# Substitutions at the interface of a minibinder and a Lactobacillus DUF4352 protein

The starting design was a 65-residue minibinder, a helix followed by four strands, modelled against a DUF4352 domain-containing protein from Lactobacillus.

Target sequence: MKRKVWLAAAIVLCVLAGLRYWQVNANPVCRGVDKEIFVKKGQEVHAPGIDFKILSAKMVKGKENVYLTVKVDLKDRGYYADGKHGIIAAVSNMYFNMPYSISNHSDLYVVDGNGHKVAIGYLTSKTPQPLTLKFDNVRSWYDTENTPARFSFLVGDGNGYKKYSILLE

Starting binder: QELFDRLAAAHIRVYSAVAVKLGDDYLIIAVGRDQDDNRRAVFYILARRSGERVQMRVLDKERLD

Co-folded model of the target and the binder:
Amino acid sequence: MKRKVWLAAAIVLCVLAGLRYWQVNANPVCRGVDKEIFVKKGQEVHAPGIDFKILSAKMVKGKENVYLTVKVDLKDRGYYADGKHGIIAAVSNMYFNMPYSISNHSDLYVVDGNGHKVAIGYLTSKTPQPLTLKFDNVRSWYDTENTPARFSFLVGDGNGYKKYSILLE
Amino acid sequence: QELFDRLAAAHIRVYSAVAVKLGDDYLIIAVGRDQDDNRRAVFYILARRSGERVQMRVLDKERLD
Repeated sequence: MKRKVWLAAAIVLCVLAGLRYWQVNANPVCRGVDKEIFVKKGQEVHAPGIDFKILSAKMVKGKENVYLTVKVDLKDRGYYADGKHGIIAAVSNMYFNMPYSISNHSDLYVVDGNGHKVAIGYLTSKTPQPLTLKFDNVRSWYDTENTPARFSFLVGDGNGYKKYSILLE
Repeated sequence: QELFDRLAAAHIRVYSAVAVKLGDDYLIIAVGRDQDDNRRAVFYILARRSGERVQMRVLDKERLD
């Protein structure tokens, strides 16, 4: 007799045994956050390898989702993180964070002098500023959090990340 | 692996993790350090991925320390 319950239990035990083996014998596979630093709108921040300024961060609650629009200026000074360089590395580590839920951007663009969206095919040090990033996250996840939501930029710093956050209303 | 790196935003330093596909979503089971209280735990994380879009939520954790 082959029981589906025994197969499921065996899979769970193998997963747990593997995780325990890693726990005992391995260094951490992922970097952590060394420090969370809260910043204000318009504040010039001099982070490792990149300067930035959050120009606006606006949150709008919908029925099923919460939406965030962020405008940010970035000045690349040789930033490198997670196998990527410059602005592309930076935007890859920007999140709508609540704090036990995480969403990366759903849209990224610049607005030209006529007010039109220009999608960014390549992110380089010459990319026009400011960048506009759009995020969304699940409304019910937002409703169950007791701590303020934030826009967070995790700046890689060799050994870990510095998390720069702006609190949202 | 890149999903696991993103858990740093939730103050989790991952030591090891696996992802199990549950329909259109992933369940991530991670052993890591909760950097808010500096204690080790097993984290159960729901991840939704569509192309380059990623949304994750910590569903529960079990202390090891």

The binder's helix lay against a largely hydrophobic patch formed by target Tyr95, Ile102, Leu154 and Tyr161. Its fourth strand paired backbone to backbone with target Tyr100, Ile102 and Asn104, while its first strand ran past target Cys30. All structures and outcomes here were computed from models of the interface, not measured.

## Candidate 1: A9L, S16N and L64G

After A9L, S16N and L64G, the binder showed a large predicted loss in affinity relative to the starting design, which remained the incumbent. No reliable complex emerged. Binder Ala9 had nestled among target Tyr95, Ile102 and Leu154, where leucine may have been too bulky. However, binder Ser16 had hydrogen-bonded to the backbone of target Leu19, so the blame could not be assigned. Binder Leu64 had made no consistent contact.

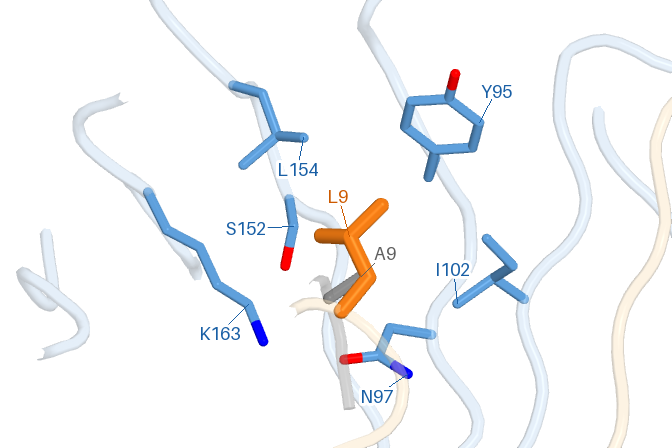
A9L beside target Tyr95, Ile102 and Leu154, with the old side chain gray, the new one orange and target residues blue. These views use one predicted model apiece and draw its polar contacts as dashes; the text counts only contacts that most of the models share.

## Candidate 2: M56I

The M56I variant was predicted to keep the incumbent's affinity and was not adopted. Isoleucine preserved methionine's packing and backbone pairing with target Ile102 and added a backbone hydrogen bond to target Ser101. Meanwhile, binder Arg57 lost its bonds to target Thr144 and Glu145. Either hydrophobic side chain seemed acceptable.

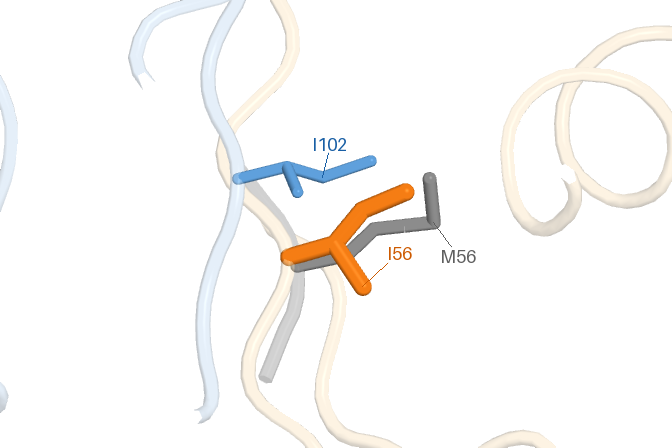
M56I beside target Ile102.

## Candidate 3: R57Q

Predicted binding after R57Q was tentatively unchanged, so arginine stayed. Glutamine gave up the salt bridge to target Glu145 and the hydrogen bond to Thr144, but still leaned on target Trp141 and hydrogen-bonded to Ser101. The charge pair therefore looked dispensable.

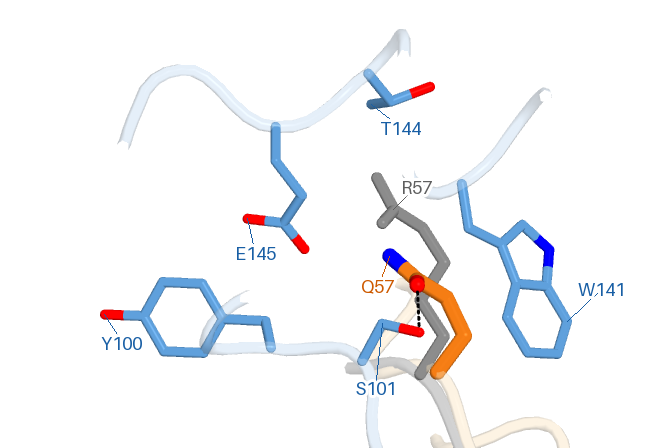
R57Q with target Ser101, Trp141, Thr144 and Glu145.

## Candidate 4: V31I

After V31I, the binder's computed affinity matched the incumbent's. Valine had only grazed target Leu19 and Gln23, whereas the longer isoleucine rested against Leu19. This small hydrophobic addition brought no evident benefit and was dropped.

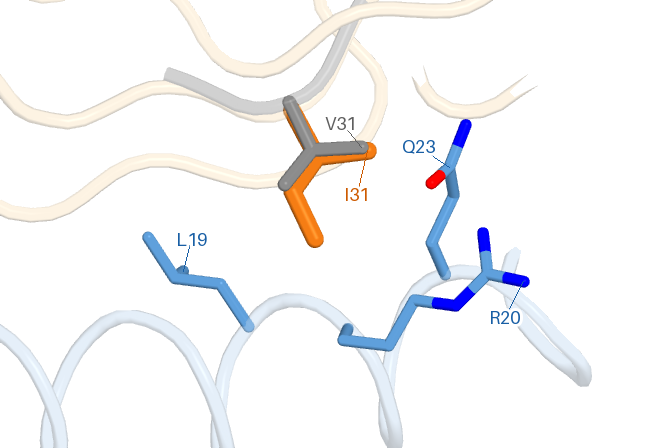
V31I with target Leu19, Arg20 and Gln23.

## Candidate 5: V18I

The V18I variant was expected to retain the incumbent's affinity. On the binder's first strand, isoleucine turned a glancing approach to target Val15 and Leu19 into real contact with Val15. Extra packing on this target helix again appeared to matter little, and valine stayed.

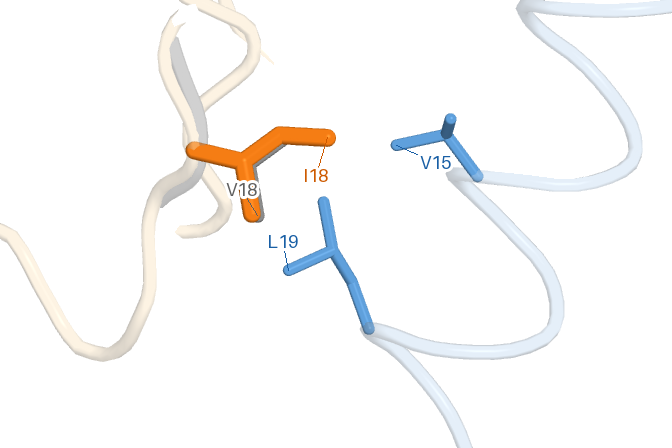
V18I with target Val15 and Leu19.

## Candidate 6: A8E

Modelled binding after A8E was sharply reduced, and the binder could not be placed with confidence. Binder Ala8, which was retained, sat against target Gly32 and Tyr161. Glutamate probably needed more room, and more water around its charge, than that spot offered.

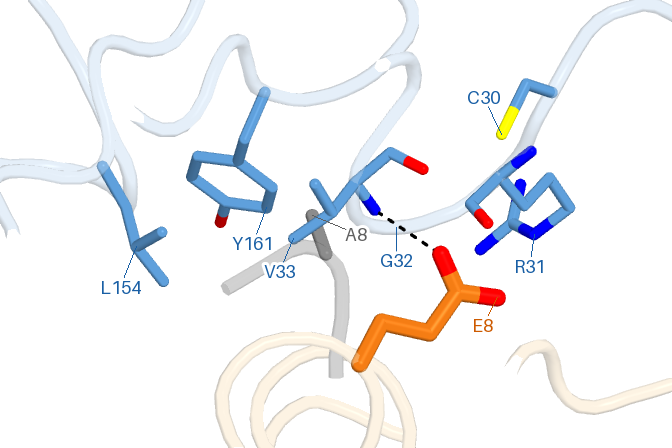
A8E with target Gly32, Val33 and Tyr161.

## Candidate 7: A9P, A19V and R53H

After A9P, A19V and R53H, the binder showed a predicted gain in affinity and became the incumbent. Binder Pro9 kept alanine's contacts and also reached target Asn97. Proline often disrupts helices, but near this helix's end its compact ring may have filled space usefully.

Binder His53 traded arginine's salt bridge with target Asp136 and hydrogen bond with Ser103 for packing against target Asn104 and a bond to its backbone. Binder Val19 had no lasting target contact. No single substitution could be credited.

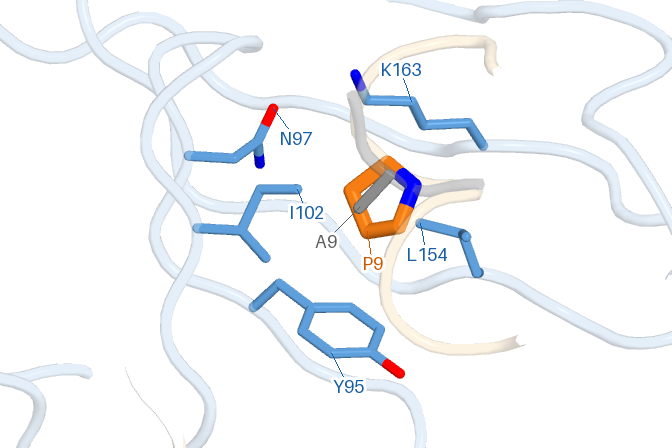
A9P with target Tyr95, Asn97, Ile102 and Leu154.

## Candidate 8: P9I, V18Y and H53N

The variant with P9I, V18Y and H53N was predicted to lose much of its affinity and was discarded. Without a trustworthy bound model, new contacts could not be read. Crowding of target Tyr95, Ile102 and Leu154 by binder Ile9 would fit the earlier leucine result, although the bulky binder Tyr18 or the removal of His53 could also have been responsible.

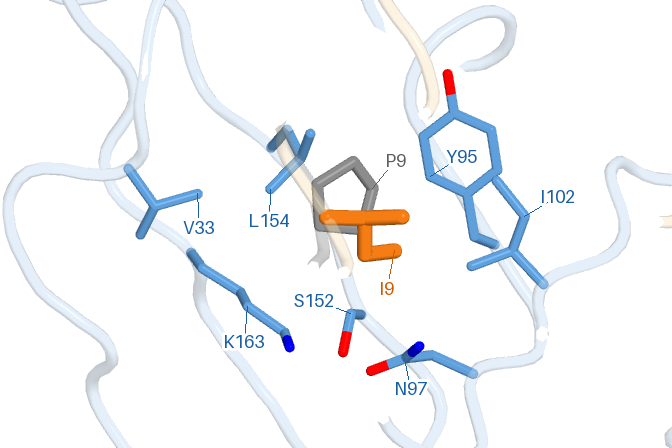
P9I with target Tyr95, Asn97, Ile102 and Leu154.

## Candidate 9: A8Y

Computed binding after A8Y fell steeply, so alanine stayed. Tyrosine kept the contact with target Tyr161 and reached Gly32, but binder Val14 lost its backbone pairing with target Val29 and Cys30. The ring plausibly wedged that loop away from the binder's first strand. Together with A8E, this suggested a size limit.

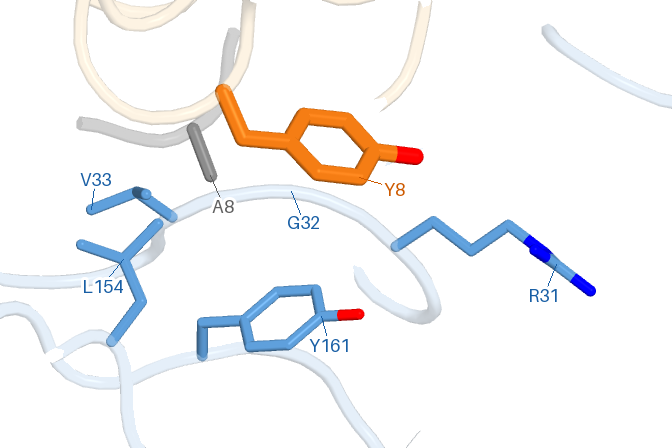
A8Y with target Gly32, Val33 and Tyr161.

## Candidate 10: D5R

After D5R, the binder showed a modelled gain in affinity over the incumbent, and the substitution was carried forward. Binder Asp5 had held a negative charge near target Asp82. Arginine lay against that residue and formed a salt bridge, presumably replacing repulsion with attraction.

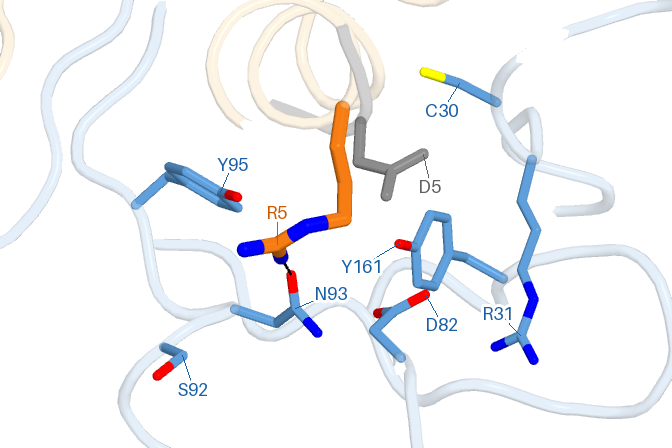
D5R with target Asp82, Ser92 and Asn93.

## Candidate 11: M56R

The M56R variant suffered a large predicted loss of affinity and was rejected. It yielded no dependable binding arrangement. Binder Met56 had paired with the backbone of target Ile102, midway along the joined strands. Since isoleucine had been tolerated, burying a long, charged side chain was the likely problem.

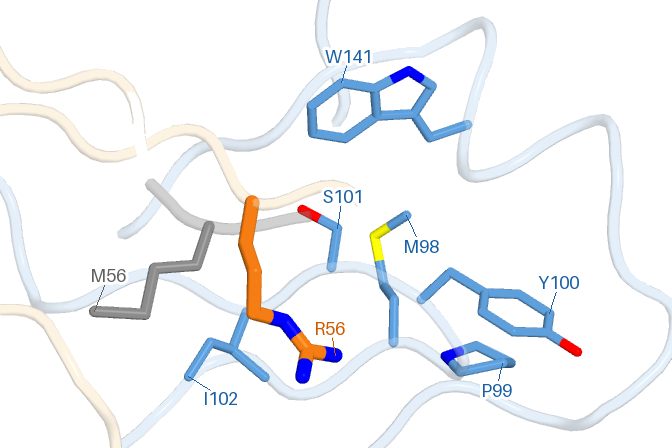
M56R with target Tyr100, Ser101 and Ile102.

## Candidate 12: R6H

Predicted binding after R6H appeared unchanged, and the incumbent stood. Histidine kept arginine's contact with target Tyr95 and added a hydrogen bond to it. Binder Arg5 lost its salt bridge to target Asp82, hinting that D5R may have helped largely by removing the acid.

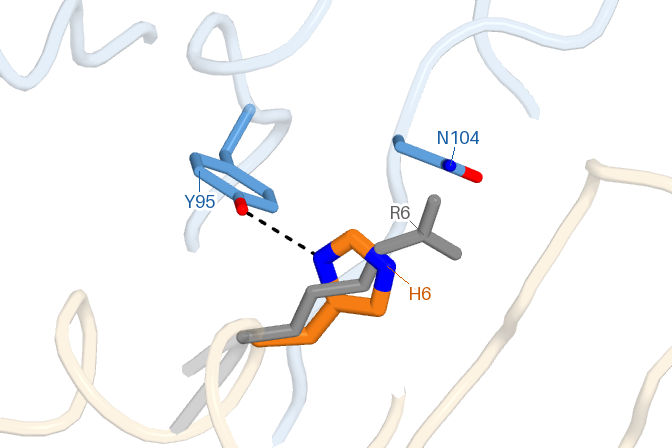
R6H with target Tyr95 and Asn104.

## Candidate 13: A10L

After A10L, the binder gained predicted affinity and replaced the incumbent. At the helix's end, alanine had touched only target Ile102, whereas leucine spread across Tyr100, Ser101 and Ile102. Binder Arg6 also picked up hydrogen bonds to target Tyr95 and the Ser92 backbone. Covering more of the target strand with a nonpolar side chain probably explained the gain.

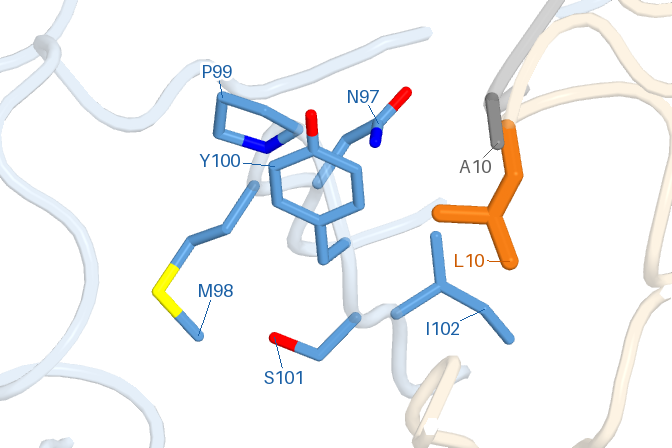
A10L with target Tyr100, Ser101 and Ile102.

## Candidate 14: R6H, Y15E and E52T

The variant with R6H, Y15E and E52T was computed to keep the incumbent's affinity and was not adopted. Binder His6 held target Tyr95 but released Ser92 and Asn104. Binder Glu15 lost tyrosine's contact with target Pro28, and binder Thr52 kept its backbone bond to target Asn104 while leaving Leu108. The lost contacts seemed secondary, though opposing effects could have cancelled.

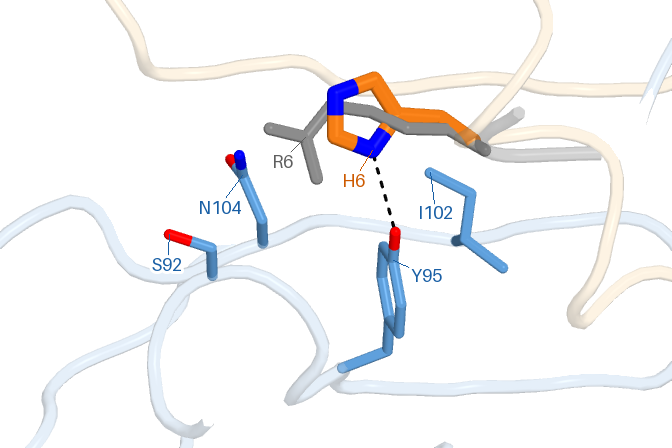
R6H with target Ser92, Tyr95 and Asn104.

## Candidate 15: R6K, L10K and R40I

Modelled binding after R6K, L10K and R40I was greatly reduced, and none was kept. The binder docked differently, with neither new lysine steadily engaging the target. Binder Ile40 met target Pro99 and Tyr100, whereas arginine had skimmed target Gln23. A charge in place of binder Leu10 may have dislodged the helix, but its effect was not isolated.

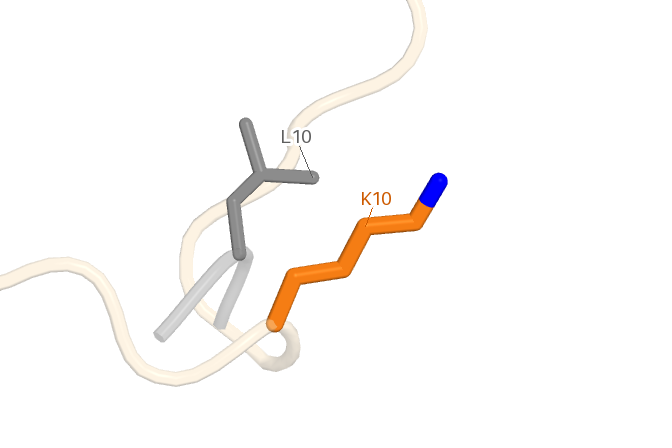
L10K, with the incumbent superimposed on the candidate.

## Candidate 16: R57K

After R57K, the binder's predicted affinity was on par with the incumbent's, so arginine remained. Lysine lay against target Trp141 but no longer engaged Ser101, Thr144 or Glu145. As with glutamine, the polar contacts at arginine's tip seemed optional.

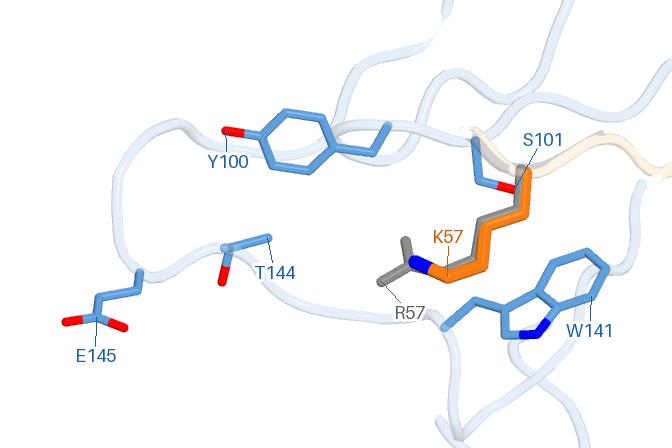
R57K with target Ser101, Trp141, Thr144 and Glu145.

## Candidate 17: D36R

The D36R variant was expected to match the incumbent's affinity and was set aside. From a binder loop position with no regular target partner, arginine reached the backbone of target Pro99. That hydrogen bond may only have repaid the cost of ordering a flexible side chain.

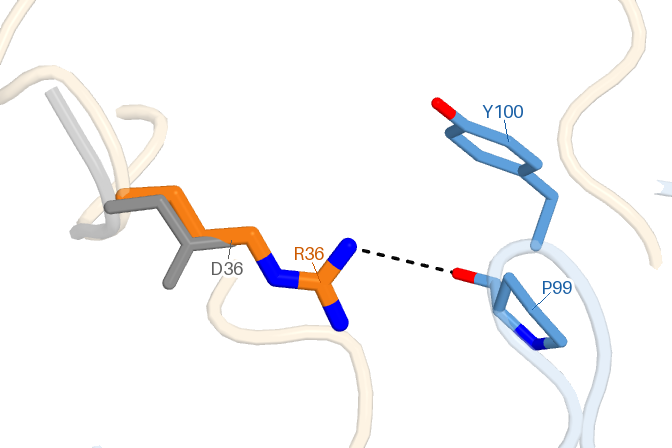
D36R with target Pro99 and Tyr100.

## Candidate 18: R6H

Predicted binding after R6H, now alone on the binder carrying Leu10, was tentatively unchanged, and arginine stayed. Histidine again held target Tyr95 while letting go of Ser92 and Asn104. Binder Arg5 exchanged its salt bridge with target Asp82 for a hydrogen bond to the target Ser92 backbone, possibly compensating.

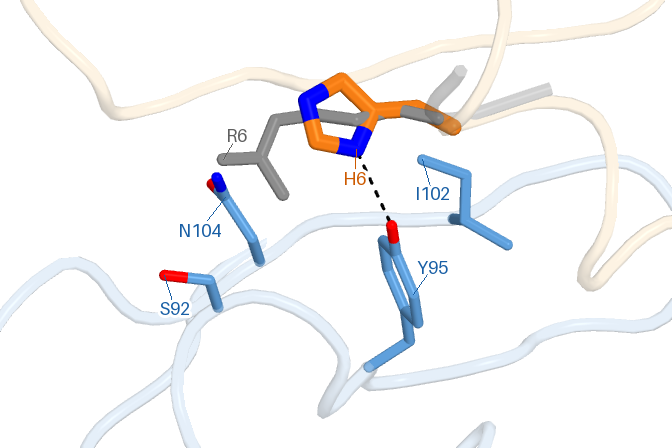
R6H with target Ser92, Tyr95, Ile102 and Asn104.

## The resulting design and the target's preferences

The best design was candidate 13, which carried D5R, A9P, A10L, A19V and R53H. It had a confidently modelled interface and was predicted to bind far better than the start.

Final binder: QELFRRLAPLHIRVYSAVVVKLGDDYLIIAVGRDQDDNRRAVFYILARRSGEHVQMRVLDKERLD

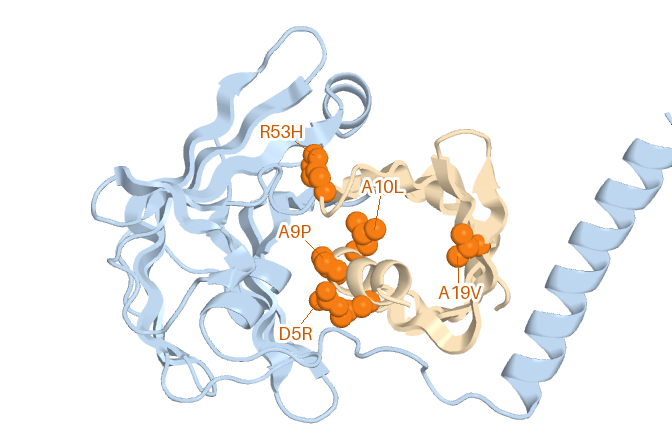
The final complex, with the target pale blue, the binder pale orange and side chains that differ from the start as orange spheres.

The predictions favored a binder that paired positions 54, 56 and 58 with the backbone of target Asn104, Ile102 and Tyr100, with a closely fitted helix alongside. On that helix, they favored arginine over an acid at position 5, facing target Asp82, and a small alanine at 8, against target Tyr161. Position 9 accommodated compact alanine or proline, while 10 benefited from a larger hydrophobe over target Tyr100 to Ile102. Either arginine or histidine at 6 served target Tyr95.

On the fourth strand, the models preferred a hydrophobic residue at 56 and accepted arginine, lysine or glutamine at 57, each lying against target Trp141. Extra contacts from binder positions 18, 31 and 36 added little. The predictions argued most clearly against larger residues at 8 and arginine at 56. Leucine or isoleucine at 9 and lysine at 10 also looked risky, although they were seen only alongside other substitutions.